Q: The target is an AMP-binding protein from Enterobacteriaceae.

Target sequence: DPRTSARLIQRHRVSVVHFVPSMLNLFVEYLEMKQDPRLTASLRLVFSSGEKLTVHSVARFYQSVAQGDLINLYGPTEAAIDVSH

Starting minibinder: QILLNLLKEAKIEGIKIEEAGDFIMFSYDDDDDDDDGPLYLILFGGVSEEEAAIIVATFIAIVKEKKEKKKKQ

In silico complex, binder last:
Amino acid sequence: DPRTSARLIQRHRVSVVHFVPSMLNLFVEYLEMKQDPRLTASLRLVFSSGEKLTVHSVARFYQSVAQGDLINLYGPTEAAIDVSH
Amino acid sequence: QILLNLLKEAKIEGIKIEEAGDFIMFSYDDDDDDDDGPLYLILFGGVSEEEAAIIVATFIAIVKEKKEKKKKQ
Repeated sequence: DPRTSARLIQRHRVSVVHFVPSMLNLFVEYLEMKQDPRLTASLRLVFSSGEKLTVHSVARFYQSVAQGDLINLYGPTEAAIDVSH
Repeated sequence: QILLNLLKEAKIEGIKIEEAGDFIMFSYDDDDDDDDGPLYLILFGGVSEEEAAIIVATFIAIVKEKKEKKKKQ
């Protein structure tokens, strides 16, 4: 439930979170609907695992999440900690 | 195994590990007066042990970085 996940992230000021790709997509869709950057203001890293992420999904993540980097554990993204700029 | 070793390392670093229904929470909260606040990791179900090990290891590295930042004060 992406609403519950967002509440936990905001309430506890979660720094690192993991979602399977299906949950990540739902979470991003929820963030796009709410358009409230406070929900993700504390995040530093978001892990996604189990399936490959598309370029589209990565773009949606960075457009919706206030801050933090997305790391895909399934793909060859060992440089994901490098903030890419 | 690798994950078990990482859990032991987390406890040595002062990271609390709590199970809460469908997820596991890791937290690090020092008593110092820094403005960064506590660090939290939430693992939802559905990860393999190998994936969990990578995530936990990364969180431990973040905690260690926070500790090194305070030593340089």

A: Every gain, loss or lack of change described here is a computed estimate rather than a measurement, as is every structure.

Q: What does E50A do in the binder's second helix?

A: E50 has no lasting contact with the target, and the substitution is computed to be neutral. A50 makes none either, which probably explains the indifference, although binder F44 loses contact with target F19. The starting design remains the parent sequence.

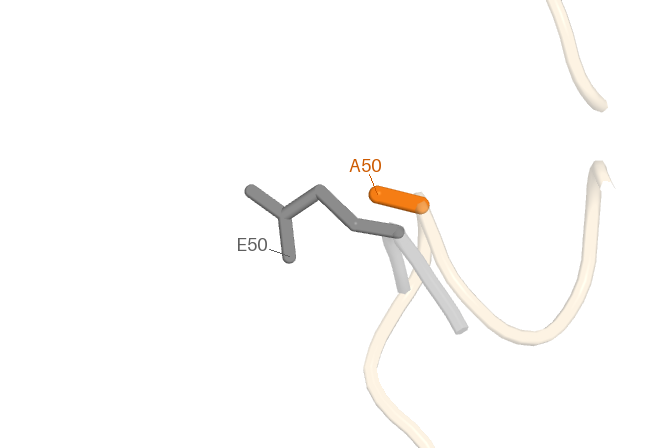
E50A has no target residue near enough to draw; close-ups show the old side chain in gray, the new one in orange and target residues in blue. These views use one predicted model apiece and draw its polar contacts as dashes; some don't hold up in repeat predictions, and the text doesn't count them.

Q: What about L39P with I55R?

A: Binder L39, in the third strand, grazes target S15, while I55, in the second helix, rests against target H18, F47 and L73. This variant comes out behind in the prediction and is dropped. It cannot be placed reliably on the target, so its contacts are unknown. Proline could disrupt the strand, or arginine could bring a charge into a largely nonpolar patch.

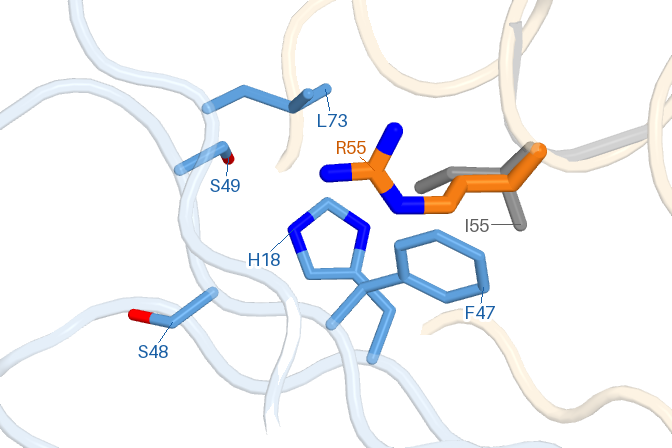
I55R is shown with target H18, F47, S48, S49 and L73.

Q: And F44V with F59N?

A: The binder's loop residue F44 lies against target F19, and F59, in the second helix, against target V16. The pair is computed to be unfavorable and is not kept. No dependable bound structure emerges. Replacing both rings with smaller side chains, one of them polar, plausibly removes hydrophobic cover, but their effects cannot be separated.

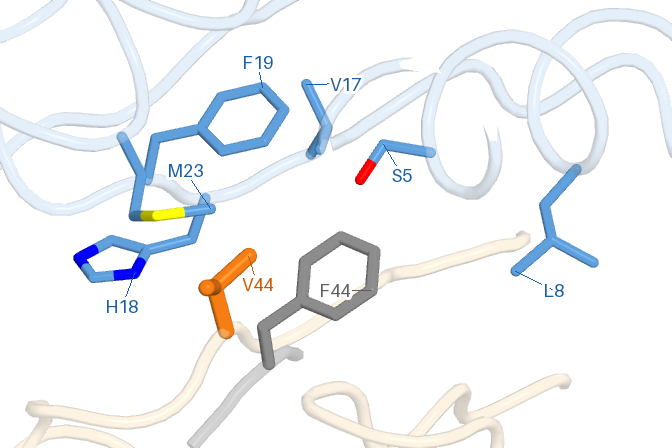
F44V is shown with target S5, L8, V17, H18, F19 and M23.

Q: How does F23S with Y40R fare?

A: Binder F23, in the second strand, touches target L8. Y40, in the third, leans on target H12 and V14 and pairs its backbone with target S15 and V16. The modelled interface improves, and this becomes the parent sequence.

S23 has no stable target contact. R40 keeps the strand pairing and the H12 contact, adding hydrogen bonds to the backbone of target H12 and from its own backbone to S15. Binder I42 gains target V17, while binder I54 loses target L73. The added hydrogen bonds may help, though neither substitution is tested alone here.

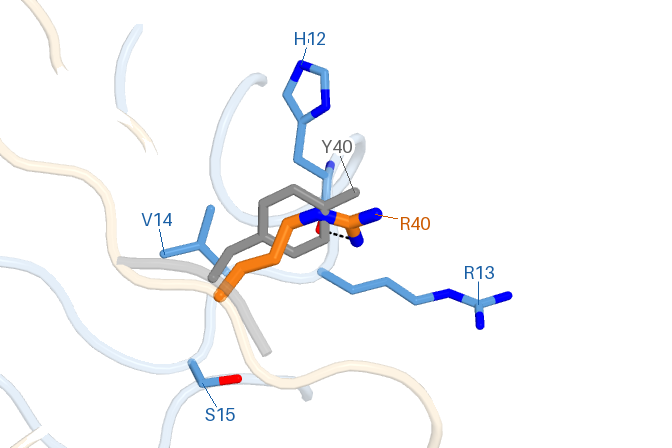
Y40R is shown with target H12, R13, V14 and S15.

Q: What happens with R40Y and E51S?

A: Binder R40 makes the bonds just described, and E51, in the second helix, touches and hydrogen-bonds to target S49. The variant is expected to be a weaker binder, so the parent sequence stays. S51 still bonds to S49. Y40 touches target H12 and V14 but lacks arginine's extra hydrogen bonds, and binder M25 loses target H12. Those losses may contribute, but either substitution could be responsible.

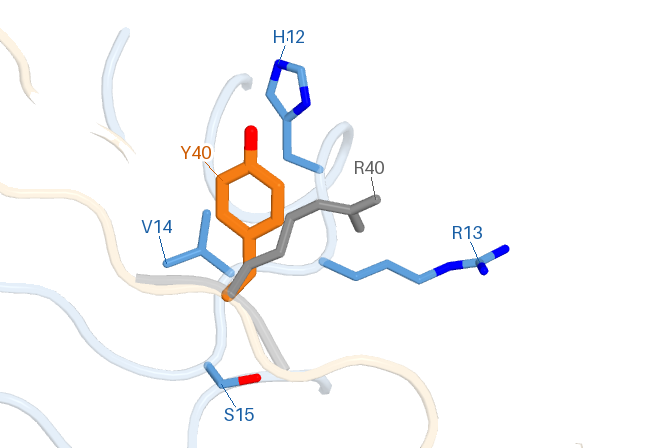
R40Y is shown beside target H12, R13, V14 and S15.

Q: And R40Y paired with G46P?

A: Binder R40 bonds to the backbone of target H12, whereas the loop residue G46 has no regular partner. The prediction is essentially unchanged, and neither substitution is kept. Y40 again gives up that bond, and P46 brushes target H18 and V20. Binder I42 and F44 gain backbone hydrogen bonds with H18, and binder L43 settles against it, while binder M25 and I42 lose target H12 and V17, respectively. Gains near the loop may offset the losses.

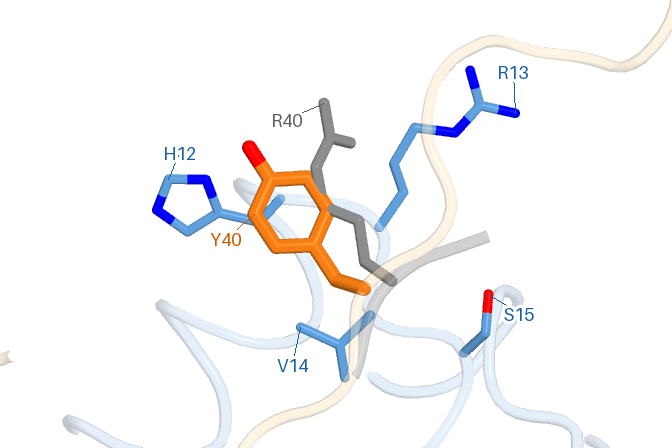
R40Y is drawn with the target stretch from H12 to S15.

Q: What does R40F do alone?

A: Binder R40 both touches target H12 and bonds to its backbone. The substitution is predicted to diminish binding, so arginine stays. F40 preserves the strand pairing and lies against target H12 and V14, but its ring cannot donate a hydrogen bond. Losing that bond, along with binder M25's contact with H12, probably costs something in this parent sequence.

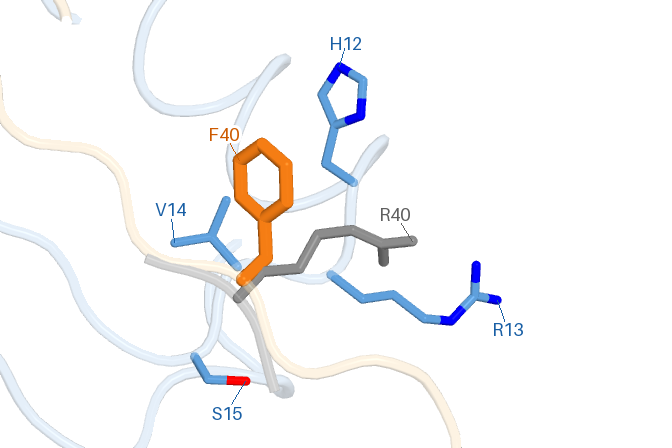
R40F is shown with target H12, R13, V14 and S15.

Q: What about its neighbor, L41A?

A: Binder L41 sits against target V16. With alanine, the modelled interface deteriorates, and the variant is set aside. A41 still reaches V16, but a methyl group likely covers that nonpolar side chain less well. Binder R40 also loses its extra backbone hydrogen bond to target S15, although binder I54 regains target L73.

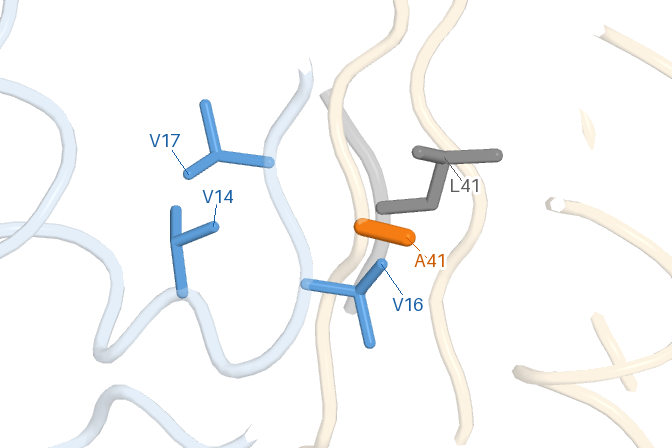
L41A is shown with target V14, V16 and V17.

Q: How do F44P and E51V do together?

A: In this parent sequence, binder F44 contacts target S5, V17 and F19, and E51 hydrogen-bonds to target S49. The variant comes out about level in the prediction and is not adopted. P44 touches target H18 instead, and V51 meets S49 without a hydrogen bond. Binder M25 and I42 lose target H12 and V17, respectively. The contacts do not explain why these losses are tolerated.

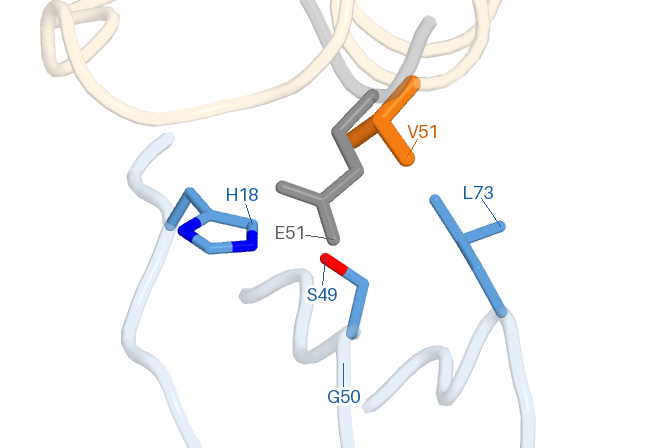
E51V is shown with target H18, S49, G50 and L73.

Q: What does G46P do by itself?

A: Binder G46 has no persistent target contact. Proline is computed to be favorable and joins the parent sequence. P46 rests on target V20, binder I42 gains a backbone hydrogen bond with target H18, binder L43 meets H18 too, and binder F44 reaches target I9.

Proline restricts a backbone that glycine leaves flexible, so it may hold the loop in a shape that extends the strand pairing. That suggests R40Y masks the benefit in the earlier combination.

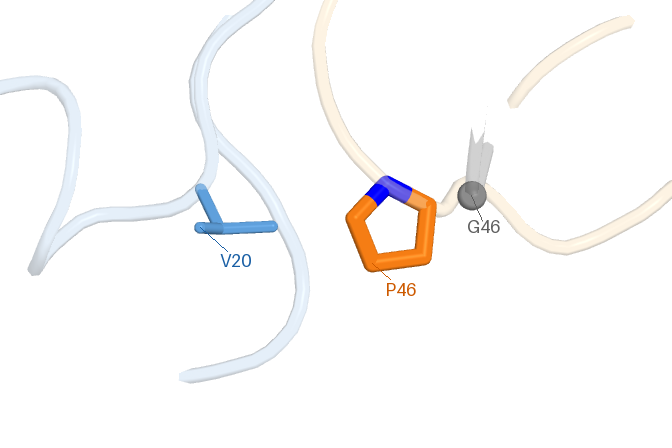
G46P is shown with target V20.

Q: And E51S by itself?

A: Binder E51 now hydrogen-bonds to target S49 and presses against both S49 and L73. The substitution is predicted to boost binding and is carried forward. S51 only skims those residues, and binder R40 is no longer close to the like charge of target R13. A small neutral side chain may avoid the cost of partly burying glutamate. Its earlier pairing with R40Y, before P46 is present, goes the other way, so context may matter.

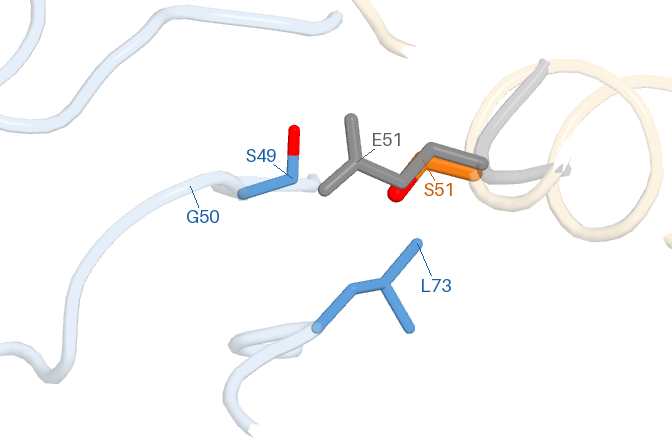
E51S is shown with target S49, G50 and L73.

Q: What about T58H, farther along that helix?

A: Binder T58 lies against target F47. The variant comes out behind in the prediction, so threonine stays. H58 still touches F47, and binder A20 and I62 gain target L8 and L45, respectively. However, binder P38 loses target R13, and R40 loses its extra backbone bond to target S15. The larger ring may nudge the binder away from its preferred fit along the strand.

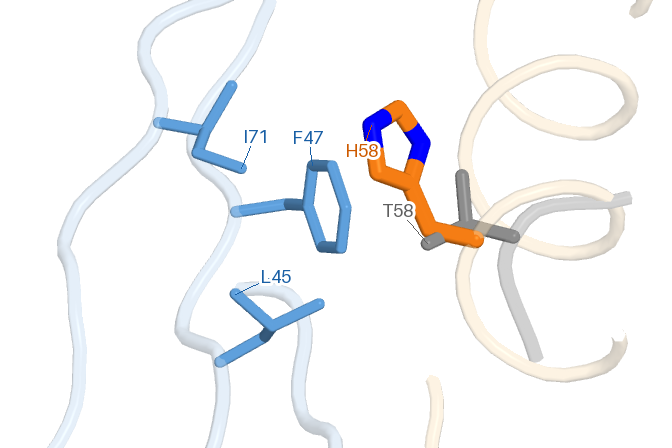
T58H is shown with target L45, F47 and I71.

Q: What comes of I42L with S51I?

A: Binder I42 touches target V14 and pairs its backbone with target V16 and H18, while S51 lightly contacts target S49 and L73. This variant is expected to be a much weaker binder and is discarded.

L42 keeps those contacts and adds target L8, and I51 sits more fully against S49 and L73. Yet binder L43 loses target H18, and binder F44 loses both target I9 and its backbone pairing with H18. Altered branching at 42 or added bulk at 51 may displace the loop between them.

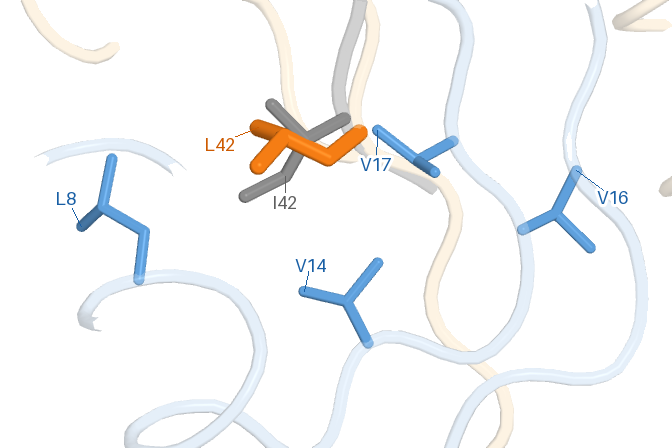
I42L is shown with target L8, V14, V16 and V17.

Q: What does R40Y do on its own?

A: Here binder R40 touches target H12 and V14, bonds to the H12 backbone and pairs with target S15 and V16. The substitution is computed to make little difference, and R40 stays. Y40 retains the packing and pairing without the extra hydrogen bonds. Binder P38 loses target R13, but binder E65 forms a salt bridge with target R44, which may compensate. Any advantage of arginine seems to depend on the surrounding sequence.

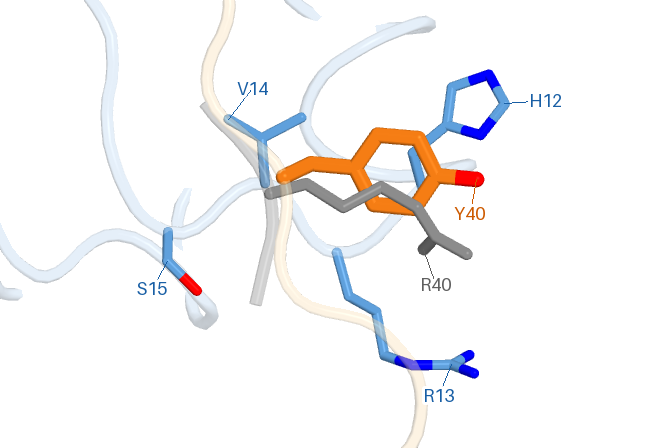
R40Y appears with target H12, R13, V14 and S15.

Q: How about L39W with L41M?

A: Binder L39 makes only glancing contact with target S15 and R44, and L41 rests on target V16. The variant comes out ahead in the prediction and becomes the parent sequence.

W39 lies against S15, V16 and R44, while M41 keeps the V16 contact. Binder D36 gains a salt bridge and a backbone hydrogen bond with target R44. Against that, binder P38 loses target R13, and binder R40 stops packing against target H12 and nears the positive R13. The broad tryptophan ring and the charge pairing plausibly outweigh these costs, though neither substitution can be credited alone.

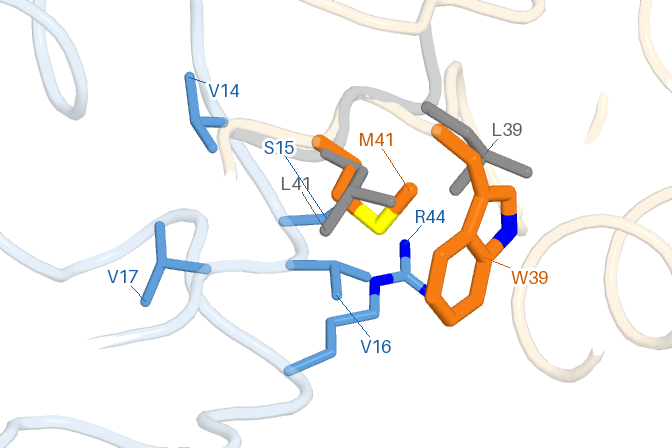
L39W and L41M are shown with target V14, S15, V16, V17 and R44.

Q: And D31P with R40Y?

A: The binder's loop residue D31 has no consistent target contact. R40 bonds to the backbone of target H12, sits near target R13 and pairs with target S15 and V16. The modelled interface deteriorates sharply, and the parent sequence stands.

P31 also lacks a consistent contact. Y40 touches target H12 and V14 but loses the backbone pairing with V16. Binder W39 loses V16 as well, and binder D36 loses its links to target R44. Proline may redirect the loop carrying D36, or tyrosine may fit poorly beside W39.

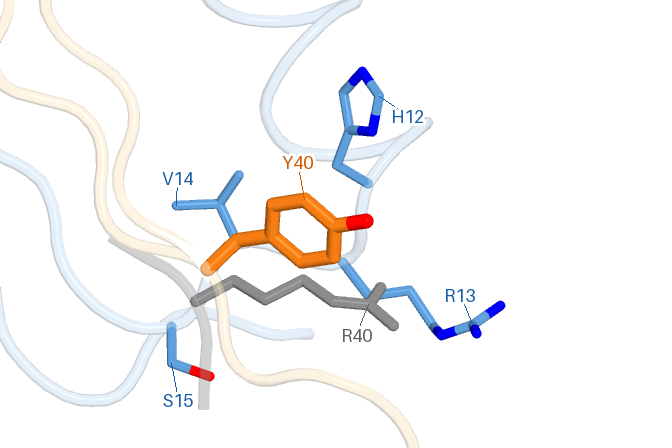
R40Y is shown next to target H12, R13, V14 and S15.

Q: Which design is best overall?

A: The one carrying F23S, L39W, Y40R, L41M, G46P and E51S. It is expected to be a much stronger binder than the starting design, and its interface is predicted with confidence.

Final sequence: QILLNLLKEAKIEGIKIEEAGDSIMFSYDDDDDDDDGPWRMILFGPVSEESAAIIVATFIAIVKEKKEKKKKQ

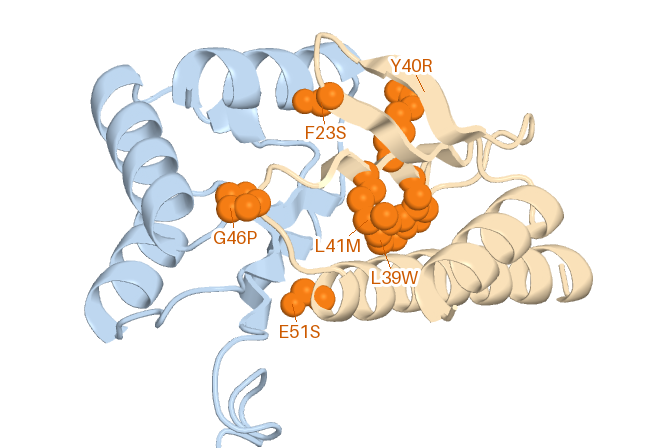
The whole final complex shows the target in pale blue, the binder in pale orange and side chains that differ from the start as orange spheres.

Q: What does this target want from a binder?

A: The predictions favor a binder strand and adjoining loop whose backbone, at positions 40, 42 and 44, pairs with target S15, V16 and H18. Substantial nonpolar side chains accompany it: W39 and M41, favored as a pair, over target V16, and I42 on target V14. Arginine at 40 adds a bond to the backbone of target H12, though tyrosine matches it in one setting. Binder D36 supplies a negative charge for target R44.

After the strand, they favor proline at 46 against target V20. Binder F44 covers target L8, I9 and F19, although its replacement is tolerated alongside E51V. In the helix, nonpolar I54, I55 and F59 and compact T58 cover target L73, F47 and V16, with a small serine preferred at 51.

The predictions argue against phenylalanine at 40, alanine at 41 and histidine at 58. They also disfavor L39P with I55R, F44V with F59N, and especially I42L with S51I and D31P with R40Y, both of which erode the backbone pairing.